Reading a Designed Interface: A Minibinder Against Staphylococcus aureus UreF

The target is the urease accessory protein UreF from Staphylococcus aureus, possibly one domain of it. UreF helps assemble the active nickel centre of the enzyme urease. The binder is an 83-residue minibinder.

Target sequence: ETYMQRNVIHDEQTFIAWLKMFLTEQLTYSDGLAMRLVYDALENNDAQKVLKIDKLLFVQNLPKETRVGAKQMGTRMVKLALELYDSEWITWYHQQMKEKHAKLNPAICFTMLGHHLGVDIETIIDYYLYQNVS

Starting binder sequence: DKFEKALKGFEEKLKKLLKKVKKKTKNPKVPRKIKKFFRKVLKIIRRFARENGEDDFYEFLQNMKTLKKFAVLFVIHVLQKSS

The site on the target is built mostly from helices. One part is a greasy surface formed by M77, L80, A81, L84, F110, L113 and L117. Around it lie the charged residues R76 and E83, the aromatic residues Y127 and Y128, and loop residues Y85, V119 and D120. The binder meets this surface with its second and third helices. In the starting model, binder F37, V41 and I44 rest on target L84, and binder F70 and L73 sit over the greasy centre. Binder R47 pairs with target E83, and binder E59 with target R76.

The structures here are computed models, and every effect on binding comes from the interface scoring of a structure prediction model; nothing was measured. Each candidate is compared with the template, meaning the best design so far. The template changes only when a candidate outranks it.

Candidate 1. F37I + K69E is predicted to be a large loss for binding, so the template stays as it is. In the template, F37 on helix 2 covers target L84 and Y85, while K69 on helix 3 lies against Y127 and Q131 and hydrogen-bonds to N132. The model gives no trustworthy placement for the new side chains, so their contacts cannot be read. The two mutations arrive together, and the loss cannot be assigned to either.

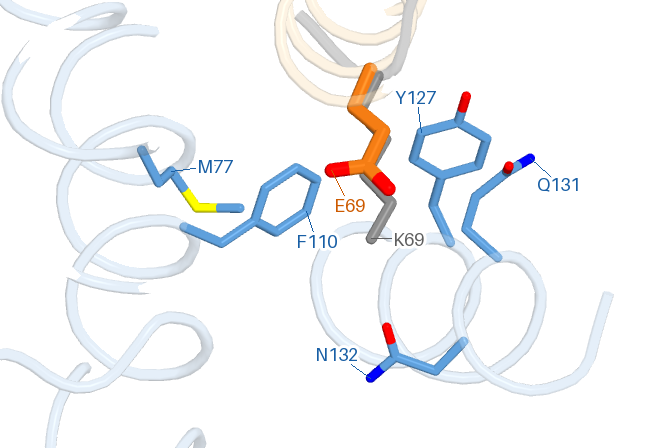
Close-up of K69E, laid onto the earlier design's pose, with the old side chain in gray, the new one in orange and target residues M77, F110, Y127, Q131 and N132 in blue. Here and below, any dashes link polar atoms that lie close in one sampled model; a bond that most other predictions lack is treated as absent in the text.

Candidate 2. Variant K40E + E59G behaves, in the prediction, as a binder about equivalent to the running best, and the template is kept. Position 40 on helix 2 only grazes target L84 before and after. At position 59 on helix 3, glycine removes the salt bridge to target R76, and neighbours Q62 and N63 also lose their packing on R76. The pair as a whole tolerates this, which suggests that the exposed salt bridge adds little here.

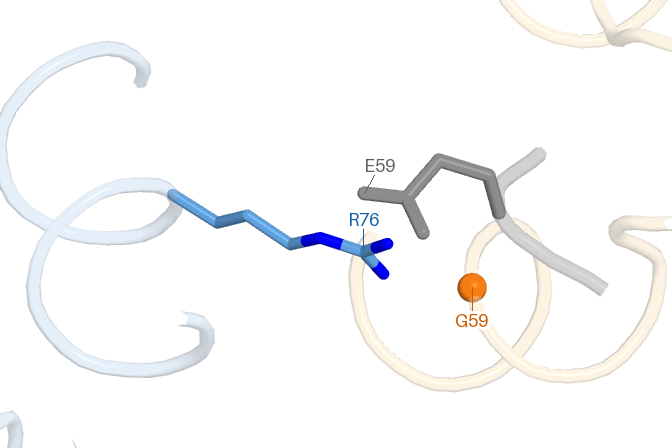
Close-up of E59G, with target residue R76.

Candidate 3. Predicted binding of this binder to the target, given F70D, drops sharply, and the template is unchanged. F70 sits mid-interface on helix 3, packed against target M77, L80, A81, L84 and L113. The variant has no reliable modelled pose. A likely reason is that aspartate brings a negative charge to a greasy pocket that offers it no partner among those five residues.

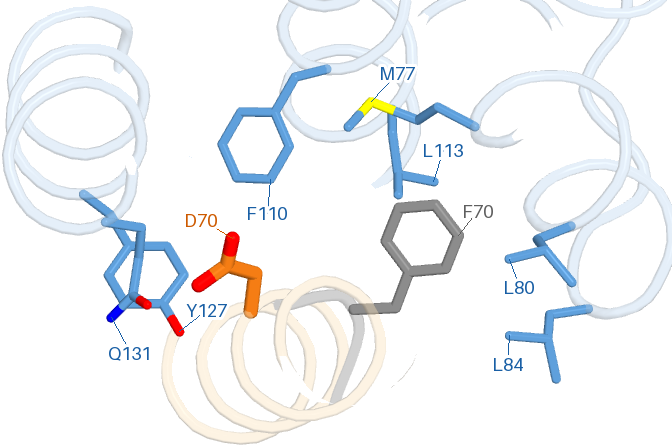
Close-up of F70D, laid onto the earlier design's pose, with target residues M77, L80, L84, F110, L113, Y127 and Q131.

Candidate 4. The K40Y variant shows poorer predicted binding, and the template stays. The contacts alone would suggest otherwise: lysine merely grazes target L84, whereas tyrosine packs on L84 and hydrogen-bonds to the backbone of E83. The listed contacts do not explain the loss. The lesson is that extra contacts at one residue need not improve the interface as a whole.

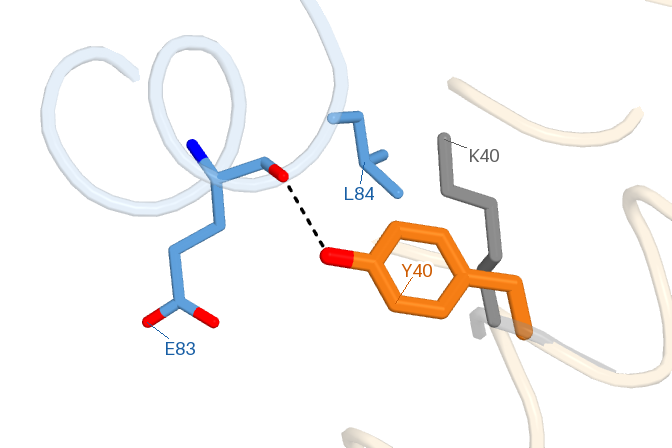
Close-up of K40Y, with target residues E83 and L84.

Candidate 5. I76V is a predicted gain for binding, and it becomes the new template. Near the end of helix 3, isoleucine packs on target T123; the slightly smaller valine packs on Y127 instead. Nearby, K68 now touches V133, and K69 exchanges its hydrogen bond to N132 for one to the backbone of Y128. The mutation keeps a nonpolar side chain, and the gain may come from this small resettling around Y127.

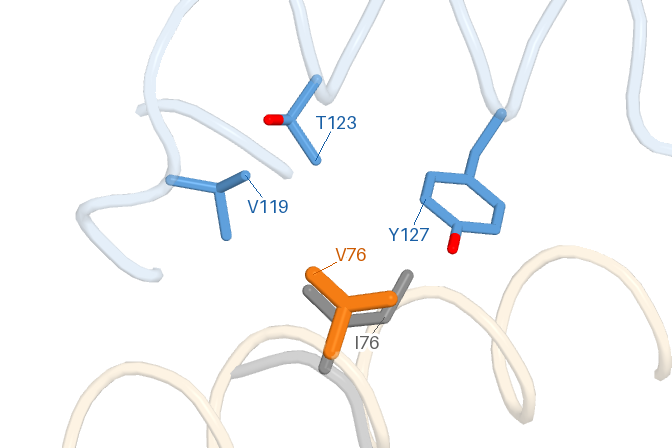
Close-up of I76V, with target residues V119, T123 and Y127.

Candidate 6. Variant K65Y + L73I behaves as a binder predicted to be about equivalent to the running best, so the template is kept. Position 65 has no steady contact with the target in either form. At position 73 on helix 3, leucine packs on target F110, L113, L117 and V119; isoleucine keeps all of these but L113. Both are nonpolar and of equal size, which probably explains why the exchange is tolerated in this pair.

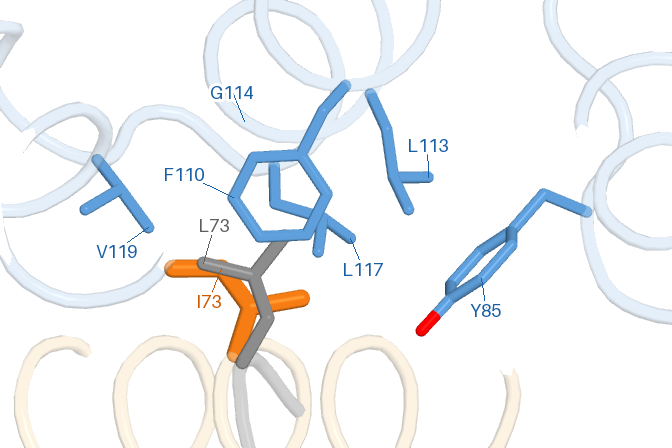
Close-up of L73I, with target residues Y85, F110, L113, G114, L117 and V119.

Candidate 7. Predicted binding of this binder to the target, given V72G, rises, and the mutation is carried forward. In the template, V72 on helix 3 packs on target Y127 and Q131. Glycine has no side chain to do so and only skims Y127 and V133. Glycine also usually makes a helix more flexible, so this gain is a surprise, and the contacts do not account for it.

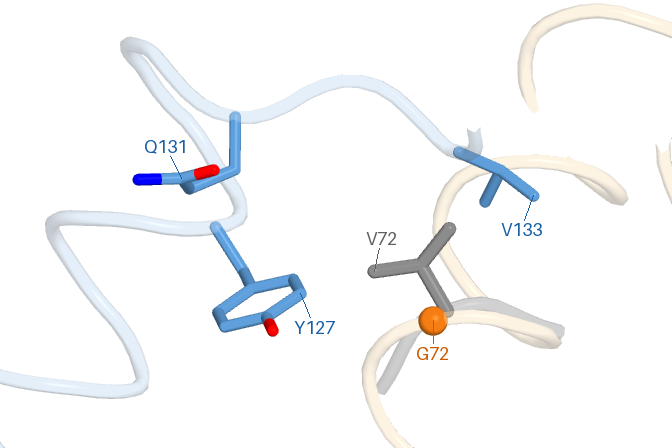
Close-up of V72G, with target residues Y127, Q131 and V133.

Candidate 8. The R47M variant shows far poorer predicted binding, and the template stays. R47 on helix 2 forms a salt bridge with target E83. Methionine is also long, but it is uncharged and makes no steady contact with the target. The likely reason for the drop is that E83 loses its positively charged partner.

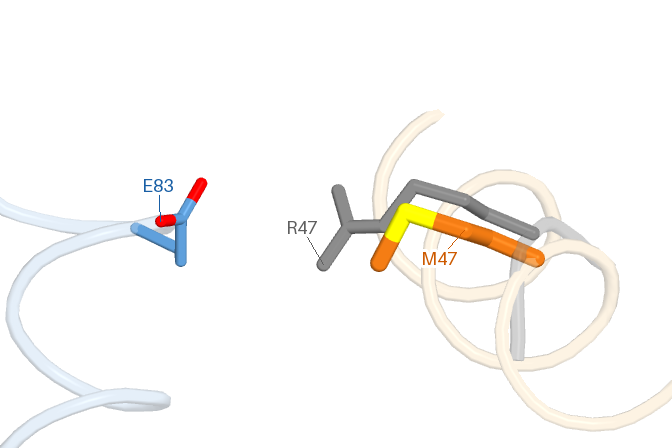
Close-up of R47M, with target residue E83.

Candidate 9. L67F + A71P is predicted to be a large loss for binding, and the template is retained. L67 packs on target L80, and A71, one turn along helix 3, only brushes V133. No dependable pose emerges for the variant. Proline within a helix usually disrupts it, which may be the cause, but the larger ring at position 67 was changed at the same time and cannot be cleared.

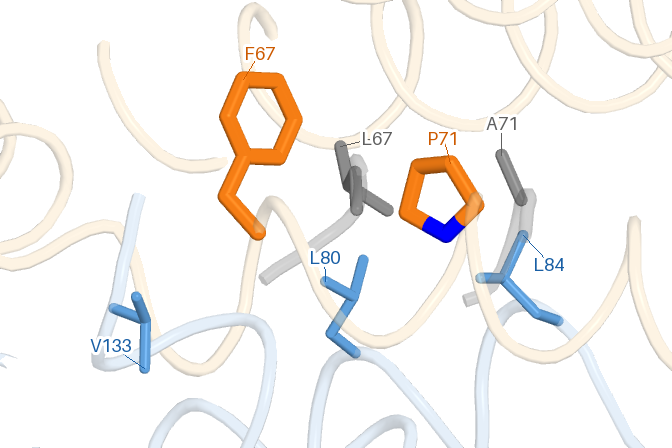
Close-up of L67F and A71P, with target residues L80, L84 and V133.

Candidate 10. Variant F37A behaves as a badly compromised binder in the prediction, so the template does not change. F37 on helix 2 packs on target L84 and Y85, while alanine has no steady contact with the target. N63 gains a hydrogen bond to R76, which does not compensate. The inference is one of size: alanine is too small to cover this patch.

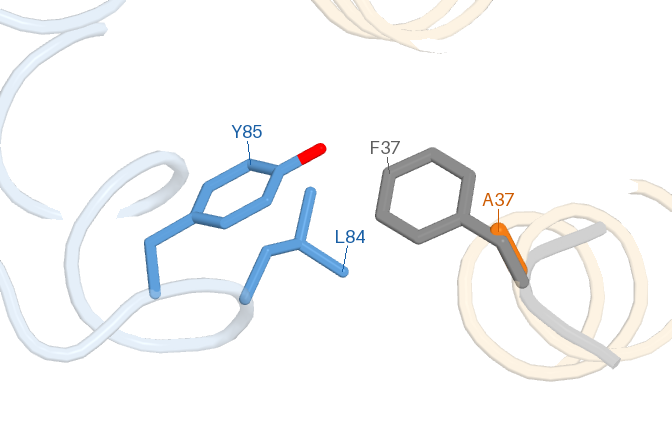
Close-up of F37A, with target residues L84 and Y85.

Candidate 11. Predicted binding of this binder to the target, given E59D + N63V, stays about level, and the template is kept. On helix 3, aspartate retains the negative charge and the salt bridge to target R76. Valine at position 63 still packs on R76 but gives up L80, and F48 and L67 also lose their packing on L80. V76 gains contact with V119. These shifts may offset one another.

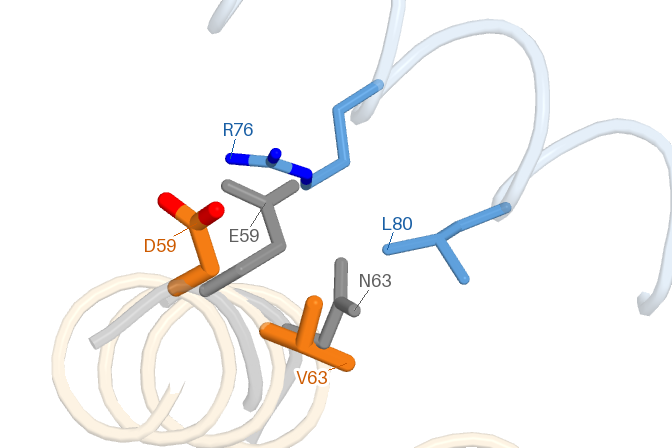
Close-up of N63V and E59D, with target residues R76 and L80.

Candidate 12. The F37L variant shows poorer predicted binding, though the drop is smaller than with alanine at this position. The template stays. Phenylalanine packs on target L84 and Y85; leucine only just reaches them. N63 gains a hydrogen bond to R76 but loses its packing on L80. Leucine is nonpolar too, so greasiness alone appears insufficient, and the larger aromatic ring seems to matter.

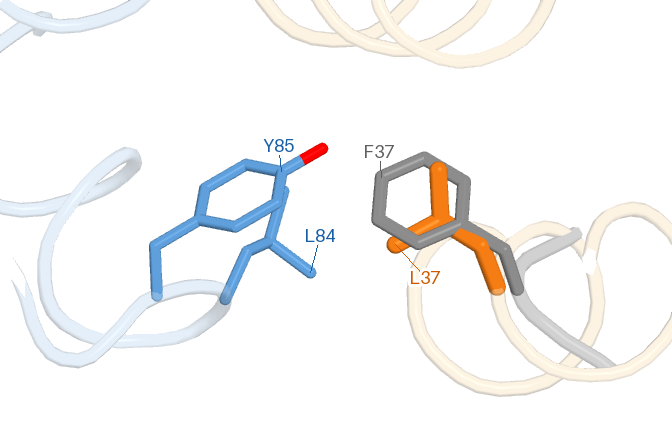
Close-up of F37L, with target residues L84 and Y85.

Candidate 13. R47Q is predicted to be a large loss for binding, and the template is unchanged. The salt bridge from R47 to target E83 disappears, and glutamine finds no steady contact. Glutamine is polar but neutral. Since neutral methionine fared just as badly here, the positive charge is the likeliest requirement.

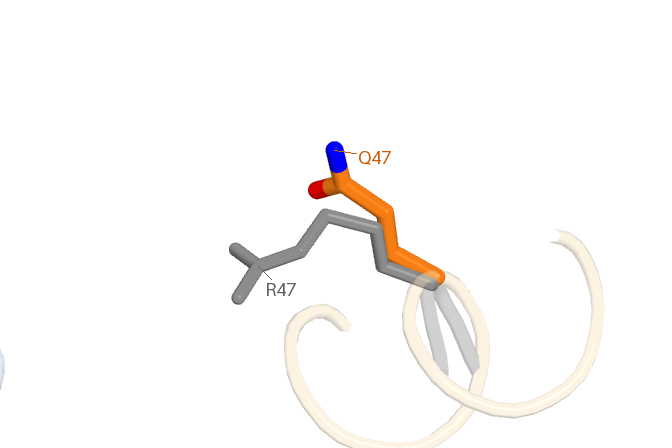
Close-up of R47Q, with the old binder laid onto the new pose and no target residue close enough to be drawn.

Candidate 14. Variant T66I + K69L behaves as a greatly improved binder in the prediction and becomes the new template. On helix 3, T66 packs on target M77 and L80; isoleucine keeps both and adds M73 and R76. K69 packs on F110 and hydrogen-bonds to the backbone of Y128. Leucine gives up that bond but packs on F110, Y127, Y128 and Q131. Greater nonpolar contact is the probable reason, although the two mutations were not separated.

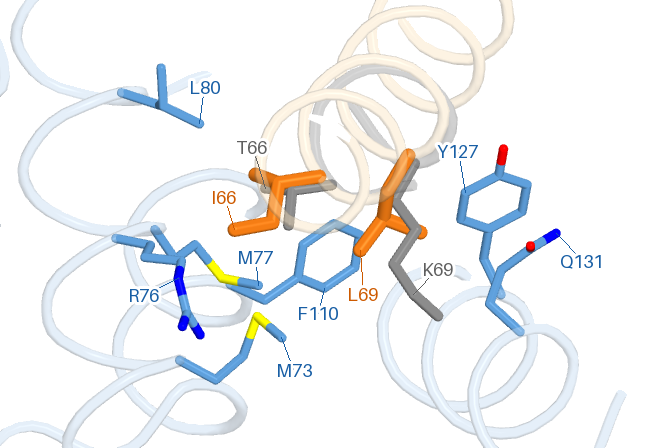
Close-up of K69L and T66I, with target residues M73, R76, M77, L80, F110, Y127 and Q131.

Candidate 15. Predicted binding of this binder to the target, given Q62D, drops, and the template is kept. Q62 on helix 3 packs on target M73 and R76. Aspartate keeps those contacts and adds a salt bridge to R76, but E59 loses its own salt bridge to the same arginine. The new charge probably replaces an existing pairing rather than adding one. F37 also lets go of Y85, and N63 of L80.

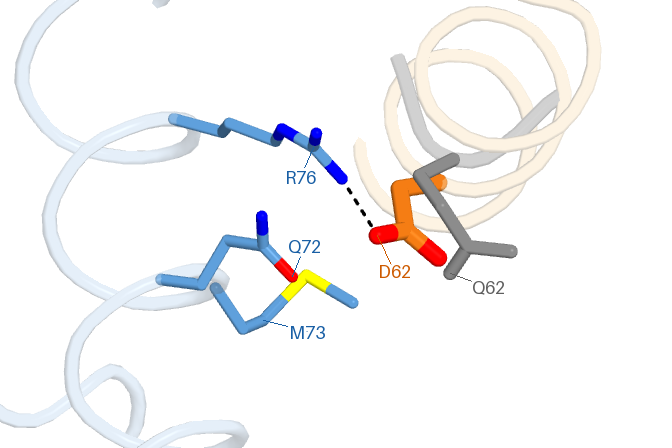
Close-up of Q62D, with target residues Q72, M73 and R76.

Candidate 16. The K43R + L73F variant shows better predicted binding and is carried forward. Position 43 on helix 2 has no steady target contact in either form. At position 73, leucine packs on target F110, L113, L117 and V119. Phenylalanine leaves L113 but adds G114, I124 and Y127, and its backbone hydrogen-bonds to Y127. The larger aromatic side chain plausibly fills the groove better, but no candidate tests it without K43R.

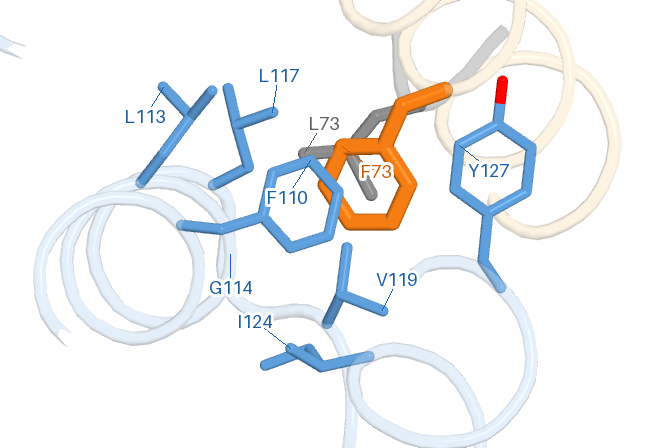
Close-up of L73F, with target residues F110, L113, G114, L117, V119, I124 and Y127.

Candidate 17. K40R + F70A is predicted to be a large loss for binding, so the template stands. K40 packs on target L84 in this template, and F70 covers M77, L80, A81, L84, F110 and L113. The variant's pose is too uncertain to read. Alanine is far too small to fill the space of a phenylalanine, which is a reasonable suspicion, but K40R was changed alongside it.

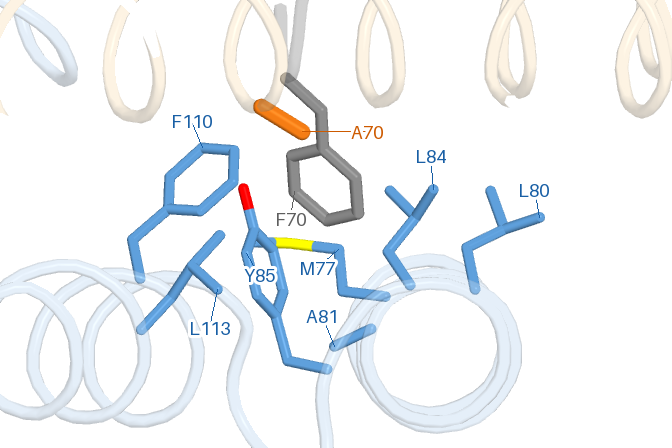
Close-up of F70A, with target residues M77, L80, A81, L84, Y85, F110 and L113.

The best candidate is therefore the template left by candidate 16. It carries K43R, T66I, K69L, V72G, L73F and I76V, and its predicted binding is far better than that of the starting design.

Final binder sequence: DKFEKALKGFEEKLKKLLKKVKKKTKNPKVPRKIKKFFRKVLRIIRRFARENGEDDFYEFLQNMKILKLFAGFFVVHVLQKSS

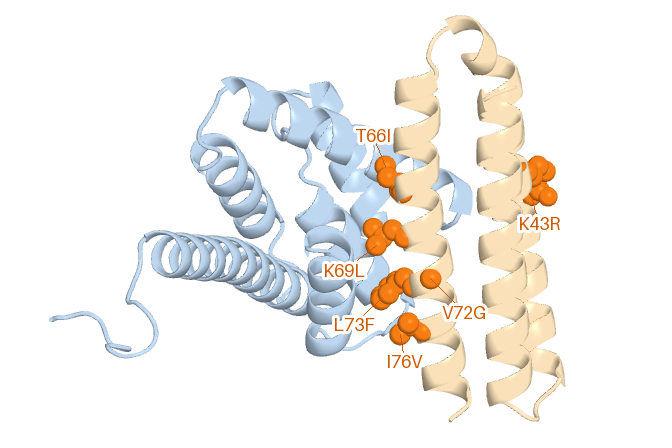
The whole final complex, with the target in pale blue, the binder in pale orange and the side chains that differ from the start as orange spheres.

What does this target want from a binder? The predictions favor a greasy third helix laid over the surface from M73 to Y127. Position 70 calls for a large nonpolar side chain: phenylalanine is the only residue that holds up, and aspartate alone is enough to ruin the model. Position 73 accepts leucine or isoleucine, and phenylalanine appears in the best design. Positions 66 and 69 appear to favor isoleucine and leucine, though these were only tried together.

On helix 2, position 37 wants phenylalanine against target L84 and Y85, since leucine is worse and alanine much worse. Position 47 wants a positive charge facing target E83, and arginine is the only charged residue tried there. Position 40 is best left as lysine: tyrosine is worse despite its added contacts.

Around target R76, the predictions are more forgiving. Losing the salt bridge from position 59 was tolerated alongside K40E, while adding an acid at position 62 was harmful. Glycine at position 72 and valine at 76 both helped when tested alone, but the glycine result has no clear explanation and should not be made a general rule.

The things to avoid are a charge in the greasy centre, a shrunken side chain at position 37, and a neutral one at position 47. Proline in the middle of helix 3 is also a poor bet on general grounds, though it was never tested by itself here.